# Substitutions in a helical minibinder against an MmcQ/YjbR family protein

The starting design was an 83-residue minibinder that laid two helices across its target, an MmcQ/YjbR family DNA-binding protein from Enterobacterales. Every structure and outcome described here was predicted by computation, and none was measured.

Target sequence: MTNSDLLTYCMSKPGAEQSVHSDWKATQIKSNGVLFAMVHEVKGRPAVSLKSTPALAELLREEHNDIFPSQHLNKSHWSTLYLDGSLKDSQIYYLVDASFDQIATVK

Starting binder sequence: SERERRVLRRVLRDVEDFREWVRNTWEEVVEKAERIIEEALRGGSAAEAVRRIIDLVQMFVELVMEAFENSIHNLKDFARELQ

In silico complex, binder last:
Amino acid sequence: MTNSDLLTYCMSKPGAEQSVHSDWKATQIKSNGVLFAMVHEVKGRPAVSLKSTPALAELLREEHNDIFPSQHLNKSHWSTLYLDGSLKDSQIYYLVDASFDQIATVK
Amino acid sequence: SERERRVLRRVLRDVEDFREWVRNTWEEVVEKAERIIEEALRGGSAAEAVRRIIDLVQMFVELVMEAFENSIHNLKDFARELQ
Repeated sequence: MTNSDLLTYCMSKPGAEQSVHSDWKATQIKSNGVLFAMVHEVKGRPAVSLKSTPALAELLREEHNDIFPSQHLNKSHWSTLYLDGSLKDSQIYYLVDASFDQIATVK
Repeated sequence: SERERRVLRRVLRDVEDFREWVRNTWEEVVEKAERIIEEALRGGSAAEAVRRIIDLVQMFVELVMEAFENSIHNLKDFARELQ
């Protein structure tokens, strides 16, 4: 999956707004001011950080080598995954949906 | 108890991880700001350099606030485990 594909999908969410921070090599996507995705680069590879429950985050890291704790966000509530790794596009979209759903019911 | 000691060690680790993360992330900000300033000194725009540094620091603050809020949430969870 490309960064552009991921950004397009994230921007399809209700109230989605993006802000590009070129000096961080990162794009934040927020819905109504609440962050649910950050598209960035980890070790030179395209990655996305997504919000999850601690239980789901632990399960995903056990099942996938390409999912790891977020370095820049709380590791018990955020997971980072490579876009060029072993995850299928459908799995990445599901995780985006889960992140959005989590923040849509809170504040 | 062994359970209580395990929880307290997790709290200490999380606090130390947060401190280290803040330090490392701020070092990234400084390095980026130095490059922005060097570019401006080589013939770039000073106004553009300041704008970029403001954005750089504003994002740092946002990342710190997100990490801080989630760390407080985790500390509250640890407190419930000790009850």

The binder's T25, V29 and K32 from helix 1 and L56, M59, F60 and L63 from helix 2 gathered around the target's W24. Helix 1 also met the target loop running from S70 to H77. Along helix 2, the binder's R52, D55, E62 and E66 made polar contacts with the target's D23, H21, K30 and W78, respectively. Each variant was compared with the parent sequence, meaning the best design up to that point.

## 1. M59R

With M59R, the modelled interface deteriorated sharply. The methionine, on helix 2, had rested against the target's H21, W24 and Q28, whereas the arginine variant could not be placed reliably. A charged group was probably costly to bury in this largely aromatic patch, which suited a flexible, nonpolar side chain.

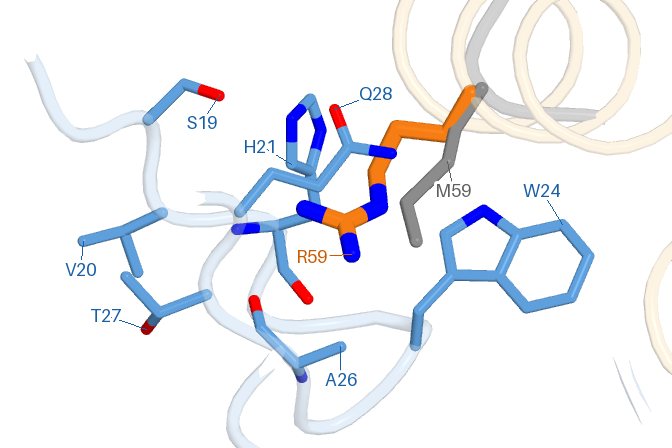
M59R laid onto the earlier pose near target H21, W24 and Q28, with the old side chain gray, the new one orange and target residues blue. Each close-up shows one of several predicted models, with close polar atoms joined by dashes; only those that persist from model to model count as bonds in the text.

## 2. E28V/E66P

E28V/E66P scored far below the parent sequence. On helix 1, E28 had only grazed the target's W24 and H72, while E66 on helix 2 had leaned on and hydrogen-bonded to target W78. No dependable binding mode emerged. Proline cannot make that bond and tends to break helices, making it the likelier culprit, though the substitutions were not separated.

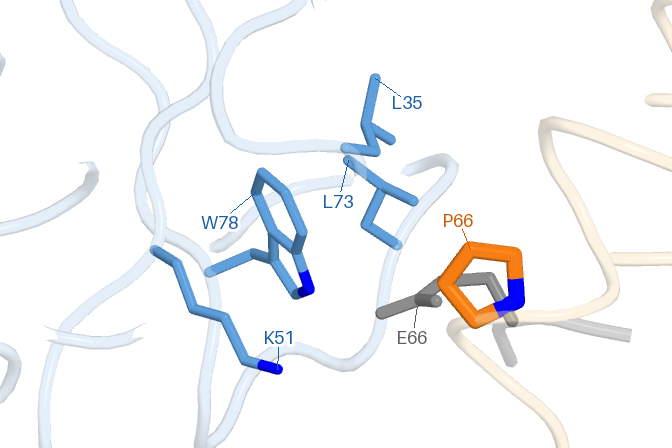
E66P laid onto the earlier pose, near target K51, L73 and W78.

## 3. N70H

N70H left the modelled interface about as good as before. The asparagine on helix 2 had touched target N74, and the histidine ring reached target H77 as well. Meanwhile, binder D17 lost its salt bridge to target K75, perhaps offsetting the gain. The substitution was not kept.

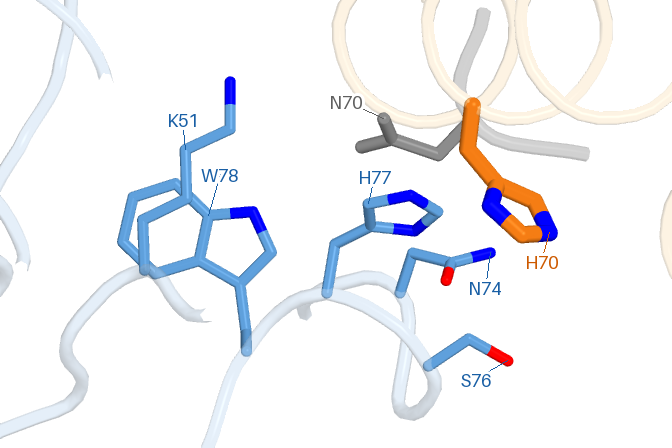
N70H beside target N74, H77 and W78.

## 4. A67N

The modelled interface improved with A67N, which entered the parent sequence. Alanine on helix 2 had scarcely reached target N74, but asparagine lay against it and formed a hydrogen bond. Binder N70 and S71 also gained hydrogen bonds, to target W78 and N74 respectively. This polar network apparently outweighed the loss of binder D17's salt bridge to target K75 and binder K32's contact with target W24.

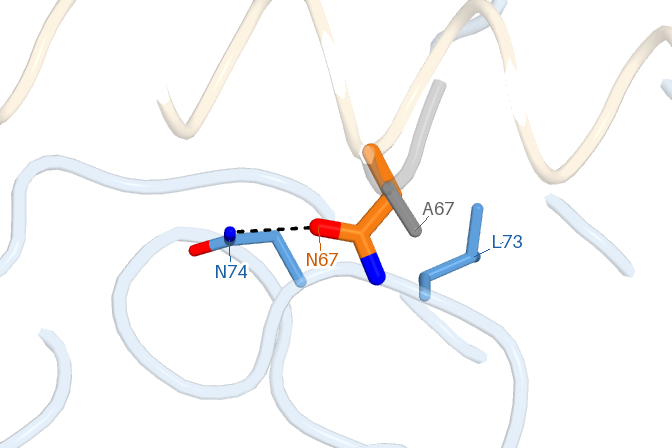
A67N beside target L73 and N74.

## 5. E28D/L56E

The E28D/L56E variant fell far below its parent. By now binder E28 was hydrogen-bonded to target Q71 and H72, while L56 on helix 2 held target W24 through packing and a backbone hydrogen bond. The variant had no trustworthy placement. Aspartate may have been too short to reach the loop, and glutamate probably made a poor neighbour for the indole ring.

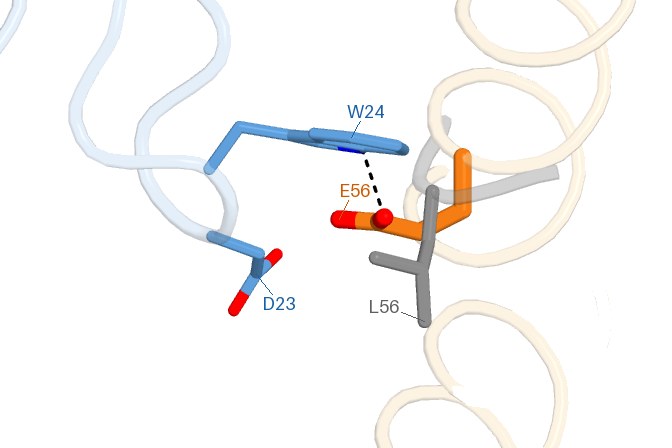
L56E beside target D23 and W24.

## 6. E62D/F68L

E62D/F68L scored above the parent sequence, and both helix 2 substitutions were carried forward. Aspartate preserved the glutamate's salt bridge to target K30, and neither residue at position 68 touched the target consistently. Binder K32 regained its contact with target W24. A shorter acid has less flexibility to lose on binding, and leucine may have adjusted the binder's own packing, but neither can be credited alone.

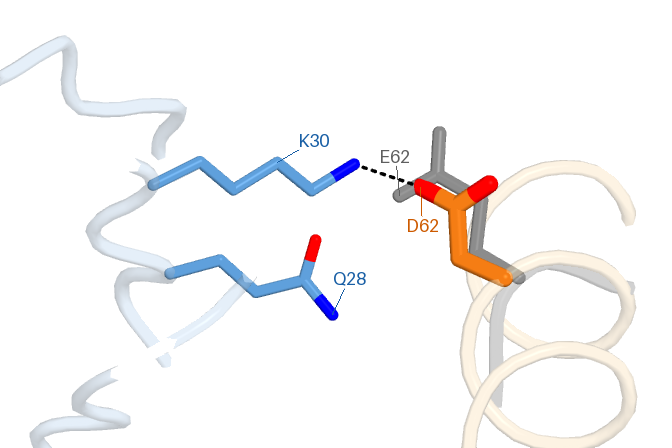
E62D beside target Q28 and K30.

## 7. N70E

The modelled interface deteriorated with N70E. Glutamate stayed against target N74 and H77, trading the asparagine's hydrogen bond to target W78 for one to H77 and a salt bridge to target K51. However, binder E66 lost its own bond to W78, binder S71 lost its bond to target N74, and binder N67 shifted to the loop's backbone. The longer side chain seemed to gain its contacts at its neighbours' expense.

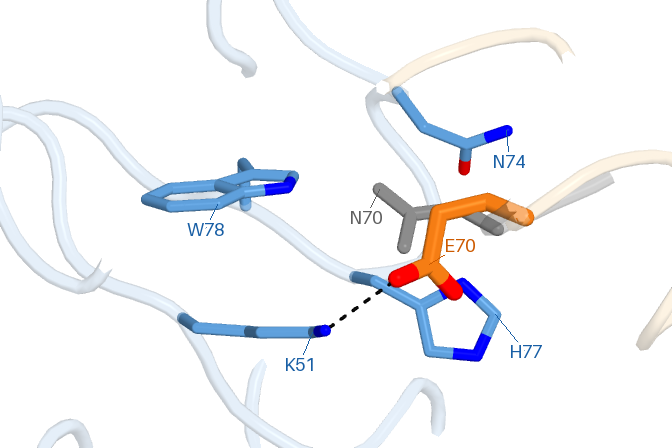
N70E among target K51, N74, H77 and W78.

## 8. W21S/M59R

Together, W21S and M59R scored far below the parent sequence. On helix 1, tryptophan had contacted target H72 and bonded to the backbone of Q71, whereas serine bonded to target K75. Arginine still touched target H21 and W24 but no longer Q28, and binder F60 and L63 came away from W24. Given its effect alone in variant 1, M59R could plausibly account for the decline.

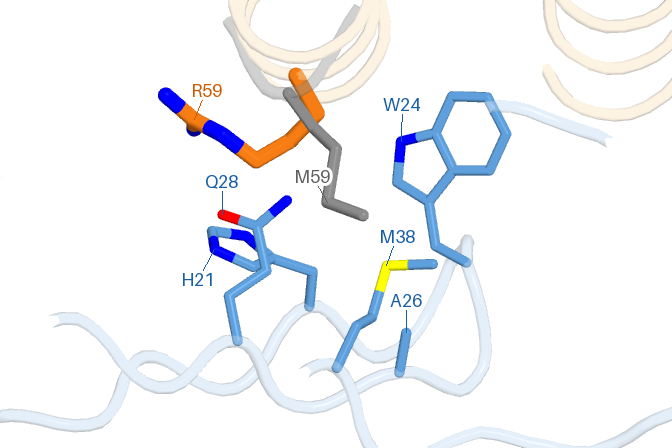
M59R among target H21, W24, Q28 and M38.

## 9. E28Q/E66G

E28Q/E66G brought a large deterioration in the modelled interface. Glutamine gave up the hydrogen bonds to target Q71 and H72 and merely brushed the surface. Glycine replaced none of binder E66's contacts, which now comprised a salt bridge to target K51, a hydrogen bond to W78 and packing against L73 and W78. Both helices thus lost polar anchors, and glycine may also have loosened helix 2.

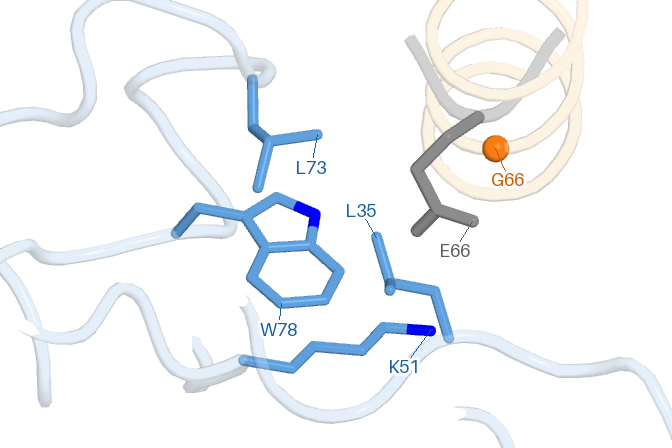
E66G near target K51, L73 and W78.

## 10. E28D/D55F

The variant carrying E28D/D55F scored far below its parent. Binder E28 had bonded to target Q71 and H72, and D55 on helix 2 to target H21. The new complex was too uncertain to read contacts from. Phenylalanine offers bulk without a hydrogen-bonding group, and the shorter acid may have missed the loop, so either could have contributed.

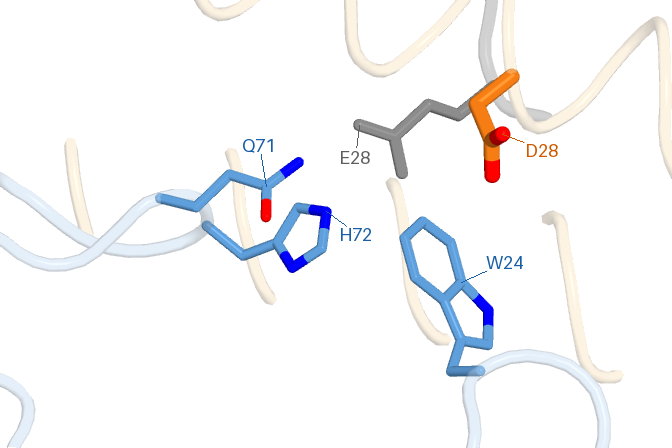
E28D laid onto the earlier pose, near target W24, Q71 and H72.

## 11. D55K/E66K

Under D55K/E66K, the modelled interface deteriorated severely. The binder's two acids had engaged target H21, K51 and W78, and with lysines in their place no convincing pose was found. The double charge reversal presumably set helix 2 against the like charges of target K30 and K51, while also removing hydrogen-bond acceptors.

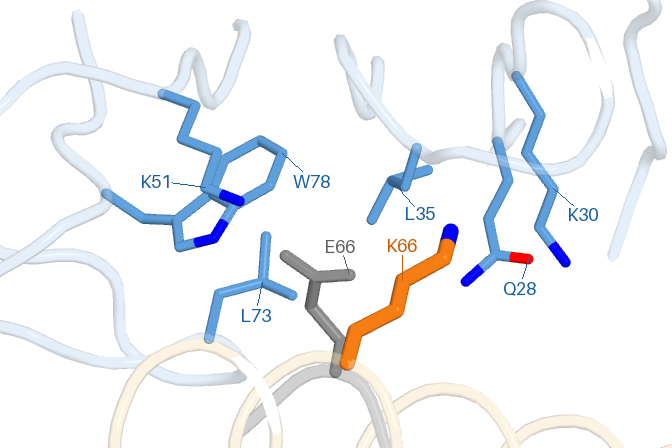
E66K laid onto the earlier pose, near target K30, K51 and W78.

## 12. E28L/D62N

E28L/D62N ended far below the parent sequence. Leucine could not reproduce binder E28's hydrogen bonds to target Q71 and H72, and neutral asparagine could not replace binder D62's salt bridge to target K30. Those losses were a reasonable explanation, but the variant's placement was too unsure to confirm them.

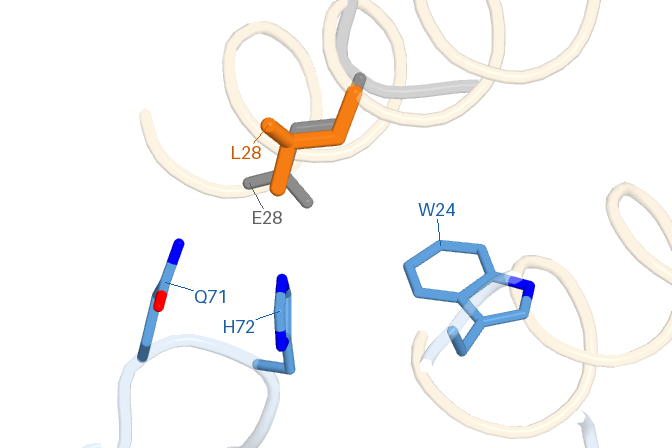
E28L laid onto the earlier pose, near target W24, Q71 and H72.

## 13. N70D

N70D scored roughly level with the parent sequence and was not adopted. Aspartate kept the asparagine's contacts with target N74, H77 and W78 and added a salt bridge to target K51. Binder E66, in turn, let go of K51 and W78 and touched target L35, so one acid effectively replaced another. Unlike glutamate, aspartate spared the bonds from binder N67 and S71 to target N74, which may be why it was tolerated.

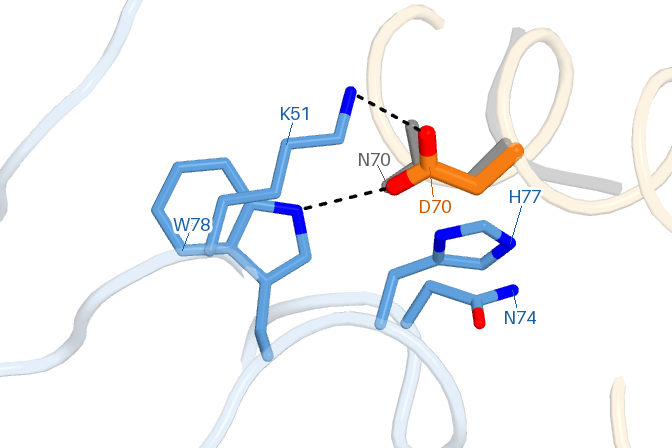
N70D among target K51, N74, H77 and W78.

## 14. E28N

On its own, E28N scored below the parent sequence. Where glutamate had bonded to target Q71 and H72, asparagine made no lasting contact. Nearby, binder K32 lost its hydrogen bond to the backbone of target D23 and its contact with W24, while binder N67 shifted to the loop's backbone. This single substitution suggested that glutamate's reach, its charge or both helped to seat helix 1.

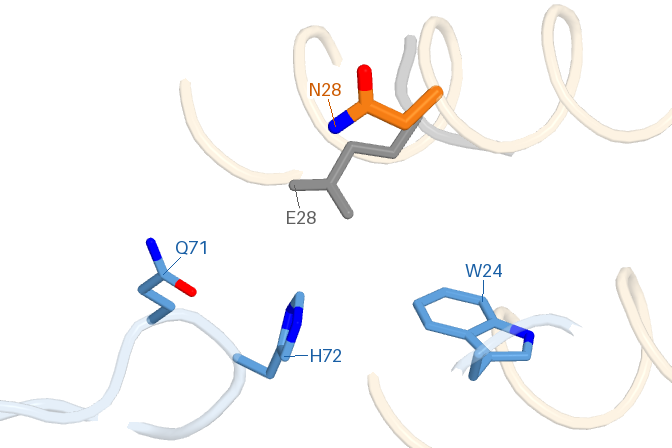
E28N near target W24, Q71 and H72.

## 15. I36F

I36F made the modelled interface deteriorate. The isoleucine on helix 1 had hardly met target D23, and phenylalanine settled against it. Although binder W21 and N67 gained loop contacts, binder E28 lost its hold on target Q71 and H72. An aromatic ring beside a carboxylate was probably poor compensation for those hydrogen bonds.

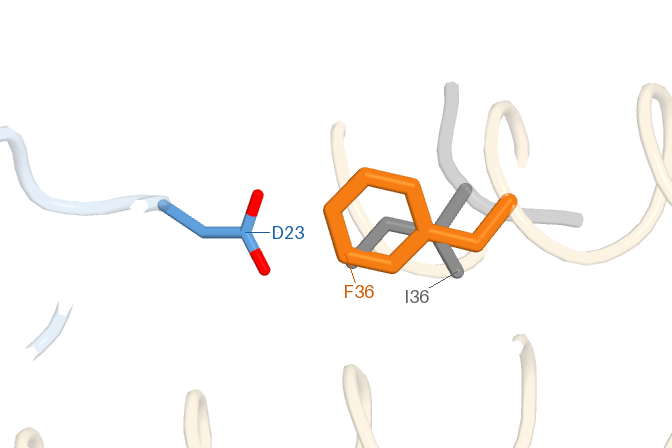
I36F beside target D23.

## 16. M59R/N67R

For M59R/N67R, the modelled interface deteriorated steeply. The pair removed both the methionine lying against target H21, W24 and Q28 and the asparagine bonded to target N74, and no reliable arrangement resulted. Since M59R had been very damaging alone, this variant said little about arginine at position 67.

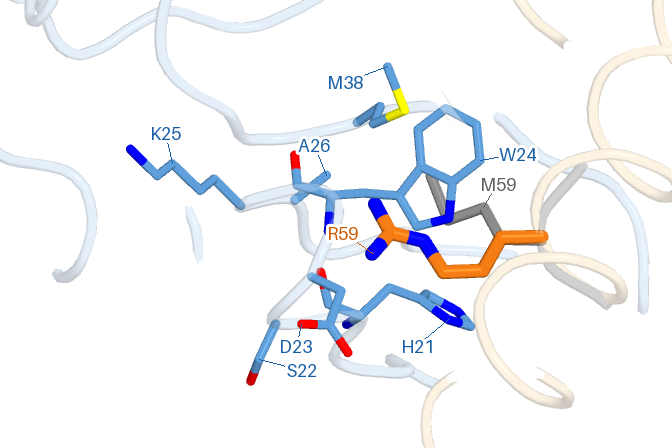
M59R laid onto the earlier pose, near target H21, W24 and M38.

## 17. W21S

With W21S, the modelled interface improved, and the substitution was kept. Tryptophan had lain against target H72 and bonded to the backbone of Q71, while serine bonded to the backbone of target L73. Binder T25 gained a hydrogen bond to target H72, and binder D17 and E28 gained contacts with target K75 and W24, respectively.

The smaller residue probably let helix 1 fit the loop more closely. That appeared to outweigh losses at target W24, which gave up binder L56's backbone hydrogen bond and its contacts with binder F60 and L63. The result also pointed to M59R as the trouble in variant 8.

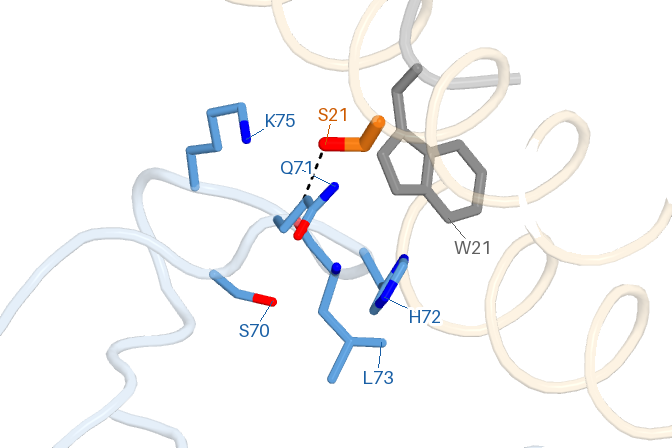
W21S beside target Q71, H72, L73 and K75.

## The final design and what the target wants

The best design combined W21S/E62D/A67N/F68L. It scored far above the start, and its interface was predicted with confidence.

Final binder sequence: SERERRVLRRVLRDVEDFRESVRNTWEEVVEKAERIIEEALRGGSAAEAVRRIIDLVQMFVDLVMENLENSIHNLKDFARELQ

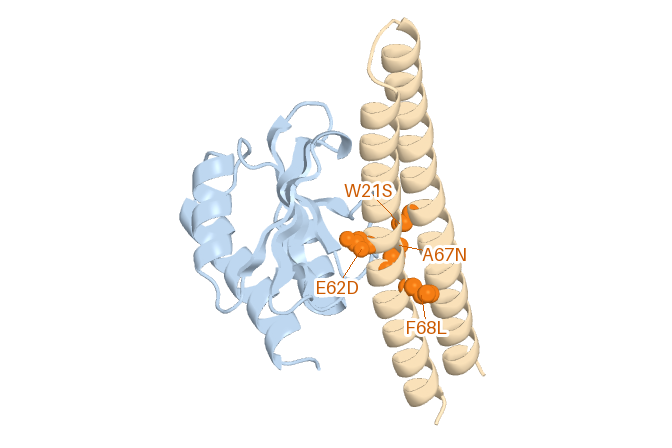
The final complex, with the target pale blue, the binder pale orange and side chains that differ from the start as orange spheres.

The predictions favored a largely nonpolar cradle for target W24, formed by binder T25, V29, L56 and M59 and flanked by E28 and K32. Around it they favored acids: binder E28 reaching target H72, D55 facing target H21, D62 paired with target K30, and E66 engaging target K51 and W78. Of these acids, only E28 was replaced in isolation. Against the target loop, compact hydrogen-bonding residues did best, namely serine at binder position 21 and asparagine at 67. Binder position 70 accepted asparagine, histidine or aspartate about equally.

The predictions disfavored arginine at binder position 59, asparagine at 28, phenylalanine at 36 and glutamate at 70. On the weaker evidence of paired substitutions, they also argued against an acid at 56, losing the acids at 55, 62 and 66, and placing proline or glycine at 66. A new contact was worth judging by what happened to its neighbours, since several apparent gains came with the loss of hydrogen bonds already in place.